Fitting a small helical binder to an MmcQ/YjbR protein

How can one helix satisfy both a row of positive charges and a cluster of aromatic rings? Lysines and arginines invite acidic partners, while rings offer surface for nonpolar packing. The chosen site on this target, an MmcQ/YjbR family DNA-binding protein from Bacteroidales, had both.

Target sequence: MVIFTESLNIEEVRDYCLAKPFVTEDMPFGDGYVTFRIAGKIFCCLPLARGRIVQLKWNPDEFDDVVETYSYVCQAWHWHKRHMIQFDFDESPIPDSVVQMLIDRSYQYVKGRLTKRQKAELGL

Starting binder, 81 residues: GEEEEEEVEELVNELEDEVDELQAANRVNISRKMAANKGKMRRALARMDRIRDRVTGRLVPRLKAAKAALEELLAEVEAIQ

This is the structural model for those sequences.
Amino acid sequence: MVIFTESLNIEEVRDYCLAKPFVTEDMPFGDGYVTFRIAGKIFCCLPLARGRIVQLKWNPDEFDDVVETYSYVCQAWHWHKRHMIQFDFDESPIPDSVVQMLIDRSYQYVKGRLTKRQKAELGL
Amino acid sequence: GEEEEEEVEELVNELEDEVDELQAANRVNISRKMAANKGKMRRALARMDRIRDRVTGRLVPRLKAAKAALEELLAEVEAIQ
Repeated sequence: MVIFTESLNIEEVRDYCLAKPFVTEDMPFGDGYVTFRIAGKIFCCLPLARGRIVQLKWNPDEFDDVVETYSYVCQAWHWHKRHMIQFDFDESPIPDSVVQMLIDRSYQYVKGRLTKRQKAELGL
Repeated sequence: GEEEEEEVEELVNELEDEVDELQAANRVNISRKMAANKGKMRRALARMDRIRDRVTGRLVPRLKAAKAALEELLAEVEAIQ
């Protein structure tokens, strides 16, 4: 069993996002708000100034299901209430496999929303 | 047809994503760059108006919600100057 670090953790989430194809990182909101994008579209935001929180772009049609399935998932601050979810490592232990699955679903959702032209340009 | 419906959905998706990012930017930090964001907001509104007659079905409430959010955001920015 792999034991994650003390912060299961924001650095590992960052590394996981950056390892995905075509991902870029920037800080468009200042104050330690790190975003990860595919083809310029945000799928993940880390509001480092606010705590150990992960915010993920989400299919609004699947919002009710994810918040009902995982008690530690809720709507994200500052975003449209159904377009982003968040979880907070300081409020609940969250299995590594669930964290990775949530990030994967967010990435795939945003990738699927790219235009036909964008997908073709990336070889998708 | 189906191809046109896909193009319209792509436009609505892009507008929704742009509004979401503008909303987050405004809620996280108010900065002197708001004048540049105001231009982006107005151009997004114009794009919404241009595609309004092509938007049907499930996309209608989505575009309406995105437009309302953007109008509210623009009003907030204009109140600040």

The binder's first helix ran past the target's K116, R113, K57 and R37 and reached its F29, Y33, H78 and W79. A script made each candidate by changing the best binder so far, called the parent sequence. All structures and binding outcomes here were computed by a prediction model, not measured.

The E16Q variant showed far poorer predicted binding and was dropped. In the first helix, the binder's E16 had formed a salt bridge with the target's R113. Glutamine has a similar shape but no charge, and the model could no longer place the binder reliably, suggesting that the charge mattered.

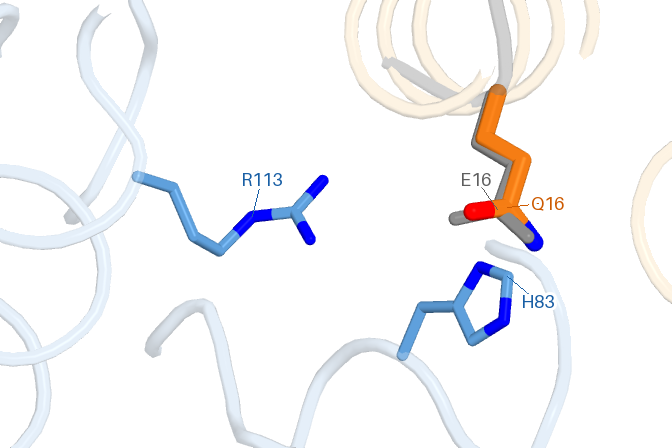
E16Q beside the target's H83 and R113, with the old side chain gray, the new one orange and target residues blue. The close-ups each come from a single predicted structure, whose polar contacts are dashed; some don't hold up in repeat predictions, and the text doesn't count them.

From what the model said, E16Y likely diminished binding greatly, so it was discarded. A bulky, neutral ring cannot reproduce glutamate's salt bridge with the target's R113, and again the docking was uncertain.

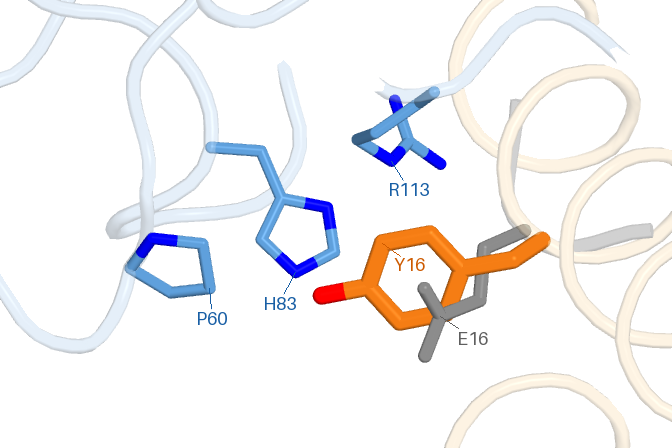
E16Y with the target's P60, H83 and R113.

By the model's reckoning, the E14K, V28L and N29S variant was about as good a binder as the parent sequence, which stayed. Leucine 28 kept valine's contacts with the target's Y33 and H78 but lost F29. Lysine 14 only grazed the target, as glutamate had, and loop residue 29 gave up a faint touch on the target's F29.

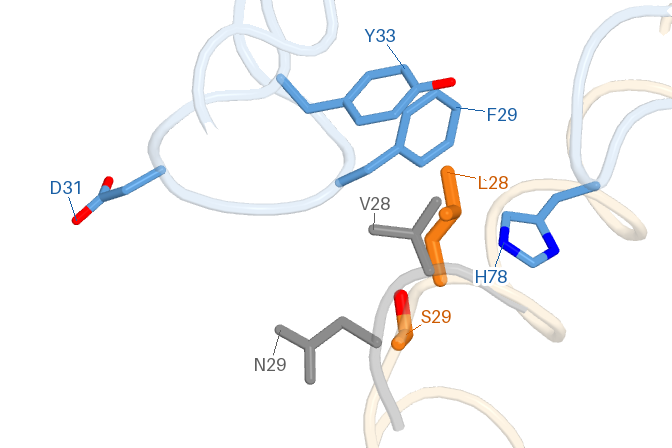
V28L and N29S with the target's F29, D31, Y33 and H78.

In the N13W variant, the predicted bond with the target was weaker than in the parent sequence, and the change was rejected. The binder's N13 had lain against the target's R113 and hydrogen-bonded to it. Tryptophan left no dependable arrangement to inspect, perhaps because this polar spot could not accommodate its bulk.

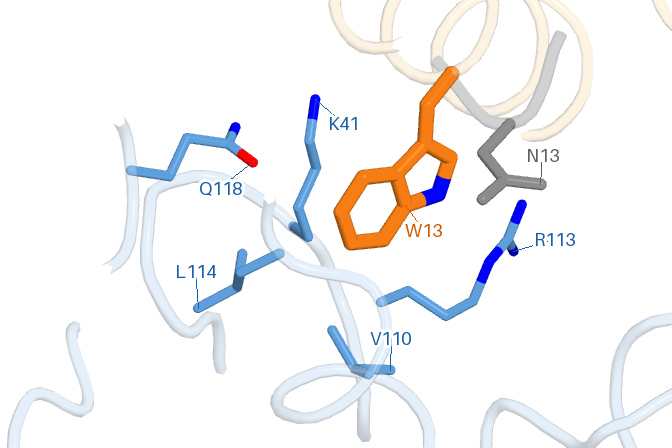
N13W with the target's K41, V110, R113, L114 and Q118.

The model placed E16D below the parent sequence, and it too was dropped. The binder's position was uncertain, though the setback was smaller than with glutamine or tyrosine. Aspartate keeps the charge but is one carbon shorter, so pairing with the target's R113 probably called for both charge and reach.

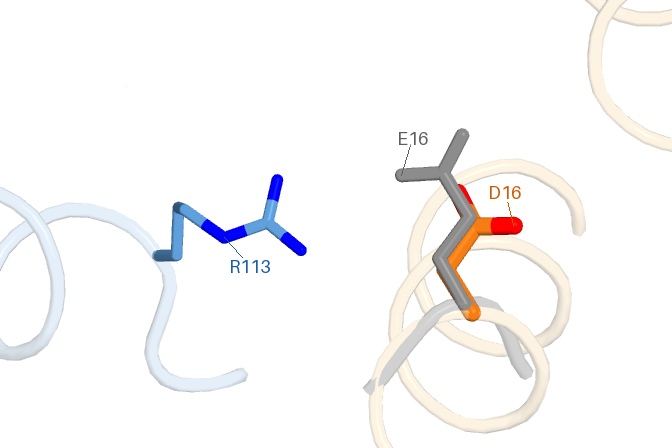
E16D with the target's R113.

The A24F variant showed better predicted binding and became the parent sequence. Alanine, late in the first helix, had touched the target's F29 and W79. Phenylalanine kept both and also reached Y33, C45, W77 and H78, apparently filling an aromatic hollow that a methyl group left largely empty. A backbone hydrogen bond from the binder's N13 to the target's R113 disappeared along the way.

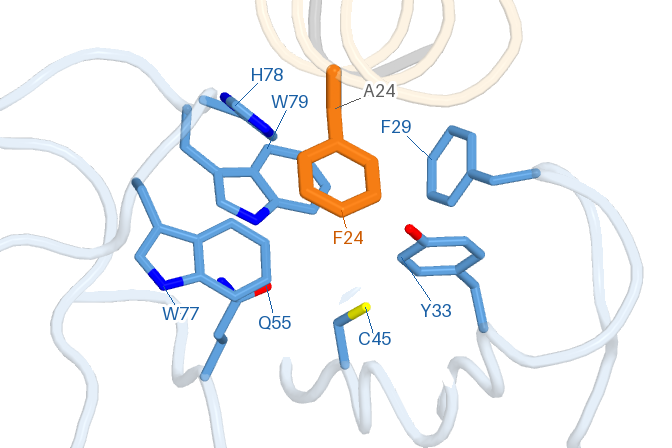
A24F among the target's F29, Y33, C45, Q55, W77, H78 and W79.

According to the model, E10Q likely had little effect on binding, and it was not kept. Glutamine still rested on the target's T115 but lacked glutamate's hydrogen bond to the K116 backbone, which therefore seemed dispensable.

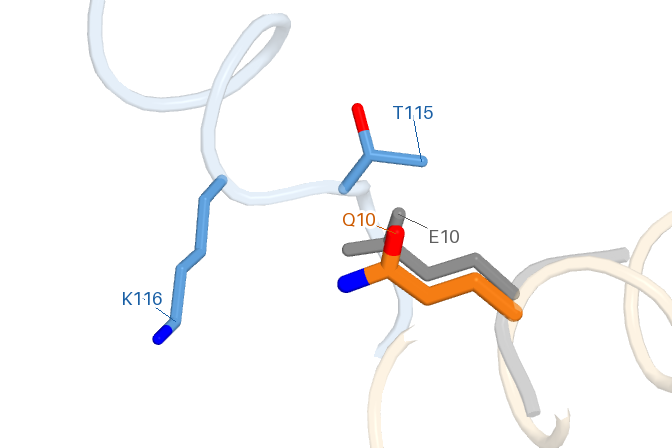
E10Q with the target's T115 and K116.

The E6Q and A65E variant was reckoned a stronger binder by the model, and both changes were carried forward. Binder residue 6 only brushed the target's K116, before and after. In the third helix, alanine 65 had made no lasting contact, whereas glutamate lay against the target's H80 and hydrogen-bonded to it. That contact may have helped, but neither change was tried alone.

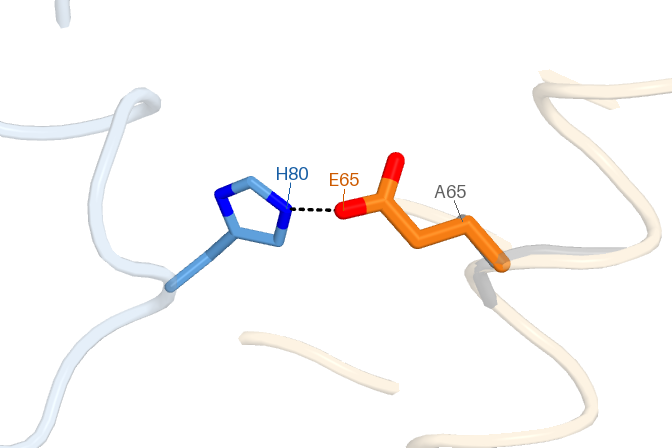
A65E with the target's H80.

In the M34S variant, the modelled bond with the target was stronger, making this the new parent sequence. Neither methionine nor the smaller, polar serine at this loop position had a steady target contact, so the contacts did not explain the gain.

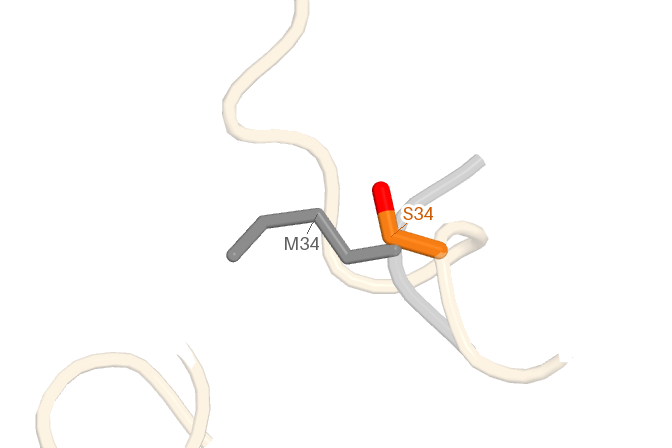
M34S, with no target residue close enough to be drawn.

Predictions put E14M roughly level with the parent sequence, which was retained. Glutamate had skimmed the target's K41 and T115, and methionine skimmed only K41. Removing a charge this peripheral seemed to cost little.

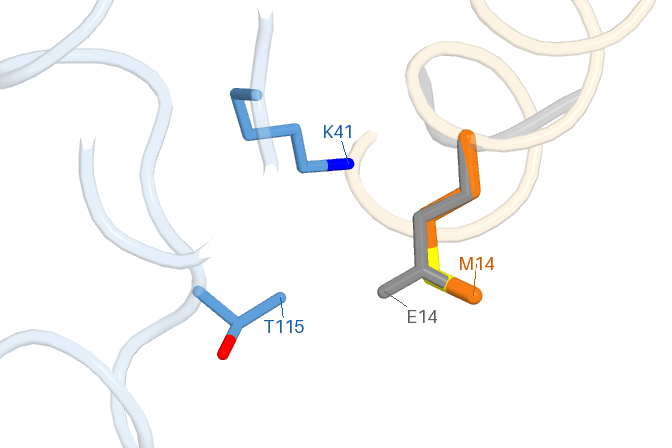
E14M with the target's K41 and T115.

The D20S and R62D variant showed essentially unchanged predicted binding and was set aside. Serine 20 exchanged aspartate's salt bridge with the target's K57, and its hold on H83, for packing and a backbone hydrogen bond at H80. Aspartate 62, in the third helix, removed a positive charge near the target's R113 but found no steady partner.

Elsewhere, the binder's D17 and E21 lost salt bridges to the target's R113 and R37. The binder's R58 gained one with the target's D61, and its Q23 shifted a hydrogen bond from the target's H78 backbone to that of H80. Gains and losses may have cancelled.

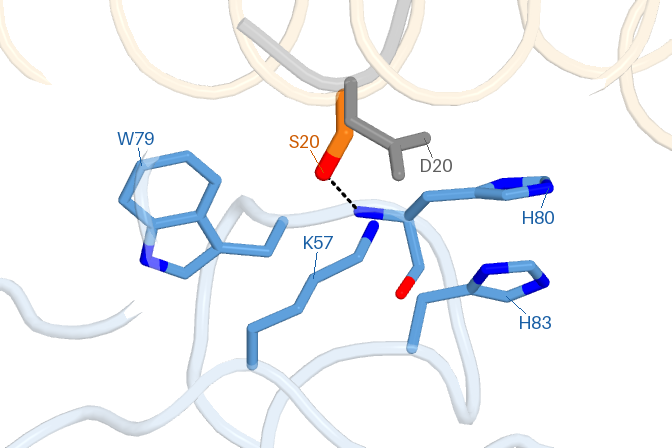
D20S with the target's K57, W79, H80 and H83.

The model suggested that E10H likely left binding about the same, so glutamate stayed. Histidine kept the packing on the target's T115 without the hydrogen bond to K116. The binder's E16 and D17 also lost their salt bridges with the target's R113. Given the earlier results at position 16, the contacts did not explain why this cost so little.

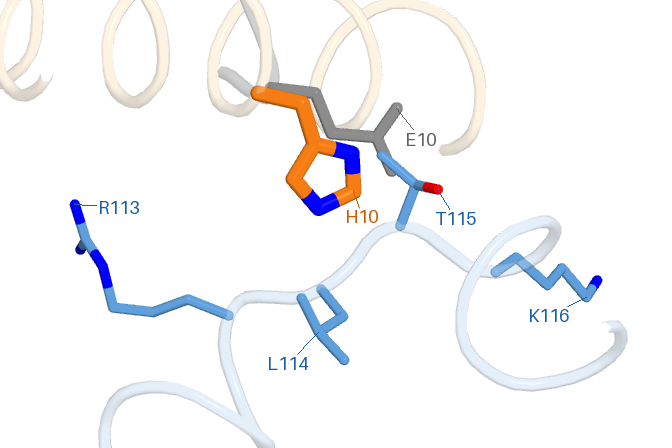
E10H with the target's R113, L114, T115 and K116.

By the model's estimate, the R27K variant bound about as well as the parent sequence, and it was not adopted. Both long, basic side chains leaned on the target's H78. The binder's D20 picked up contact with the target's W79, to no evident benefit.

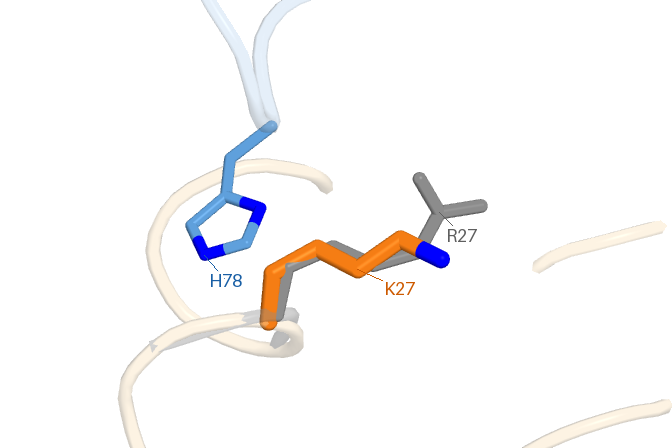
R27K with the target's H78.

In the E14Q variant, the computed bond was about as strong as in the parent sequence, which stood. Like glutamate, glutamine scarcely reached the target's K41 and T115, another sign of a tolerant edge position.

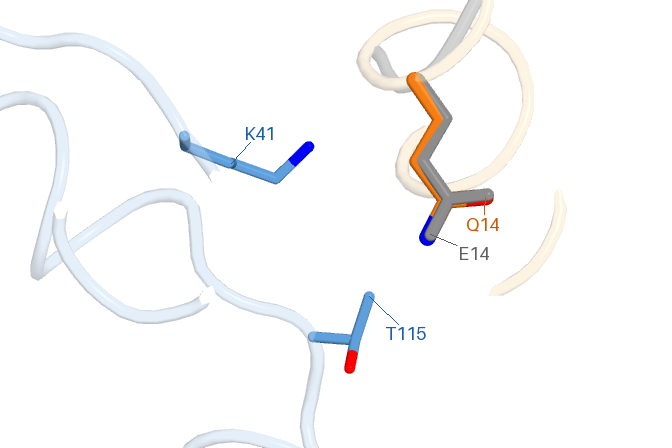
E14Q with the target's K41 and T115.

The model ranked Q23L, I30P and K33A together above the parent sequence, and all were kept. In the first helix, glutamine 23 had hydrogen-bonded to the target's backbone at H78 and W79, while leucine packed against H80 instead. Loop residues 30 and 33 had no steady target contact before or after. Nonpolar packing or a stiffer loop from proline could have contributed, but no candidate separated them.

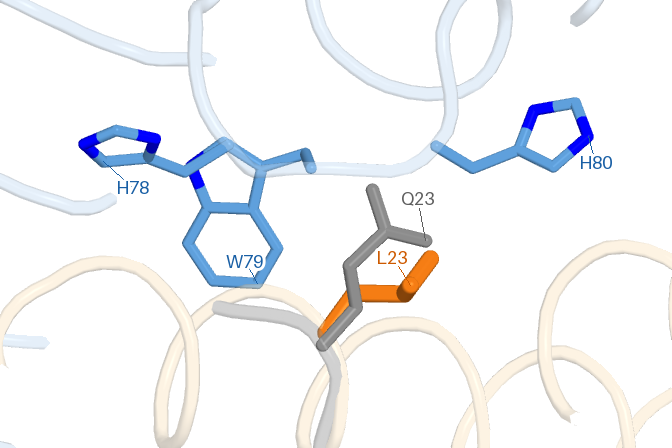
Q23L with the target's H78, W79 and H80.

The F24M variant showed much the same predicted binding, and phenylalanine stayed. Methionine still met the target's F29, Y33, H78 and W79, though not C45 or W77. The hollow seemed to reward nonpolar bulk without requiring a ring.

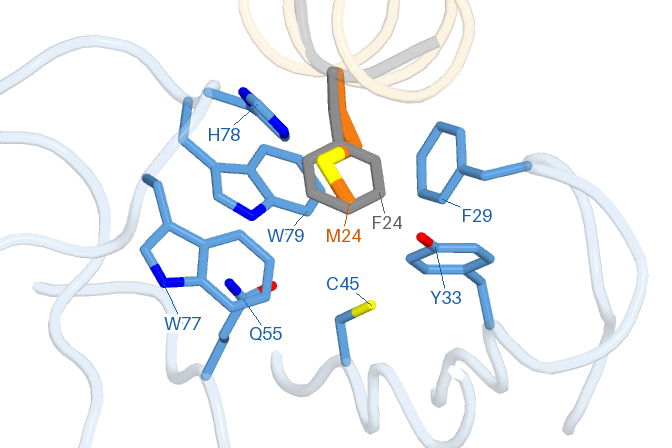
F24M among the target's F29, Y33, C45, Q55, W77, H78 and W79.

From what the model said, V28I likely made little difference to binding, and it was passed over. Valine packed on the target's Y33, and the slightly larger isoleucine added F29 without a clear reward.

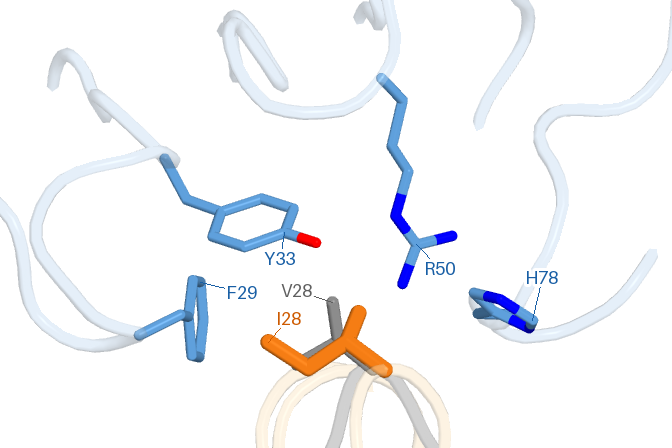
V28I with the target's F29, Y33, R50 and H78.

The best design overall carried E6Q, Q23L, A24F, I30P, K33A, M34S and A65E. Its predicted binding was far better than the start's, and the model was confident of its interface.

Final binder: GEEEEQEVEELVNELEDEVDELLFANRVNPSRASAANKGKMRRALARMDRIRDRVTGRLVPRLKEAKAALEELLAEVEAIQ

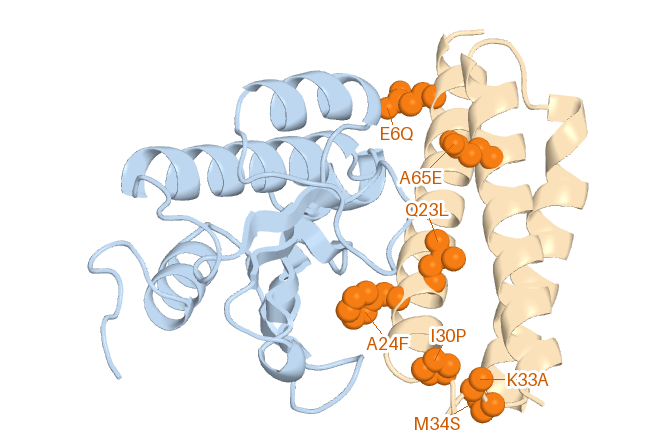
The final complex, with the target pale blue, the binder pale orange and side chains that differ from the start as orange spheres.

For this target, the predictions favored a helix with an acidic middle and a nonpolar end. Binder position 24 called for a large hydrophobic side chain, phenylalanine or methionine, among the target's F29, Y33, H78 and W79. Around it, the binder's L23, A25, R27 and V28 covered the target's H80, F29, H78 and Y33 respectively, with similar side chains tolerated at 27 and 28.

Facing the target's R113, the predictions favored glutamate at binder position 16 and asparagine over tryptophan at 13. The binder's D17, D20 and E21 paired with the target's K41, K57, R113 and R37, although none was changed alone. Binder positions 10 and 14 were forgiving. The changes to avoid, on these predictions, were neutralizing or shortening residue 16, crowding position 13 with a large ring, and leaving only an alanine at 24.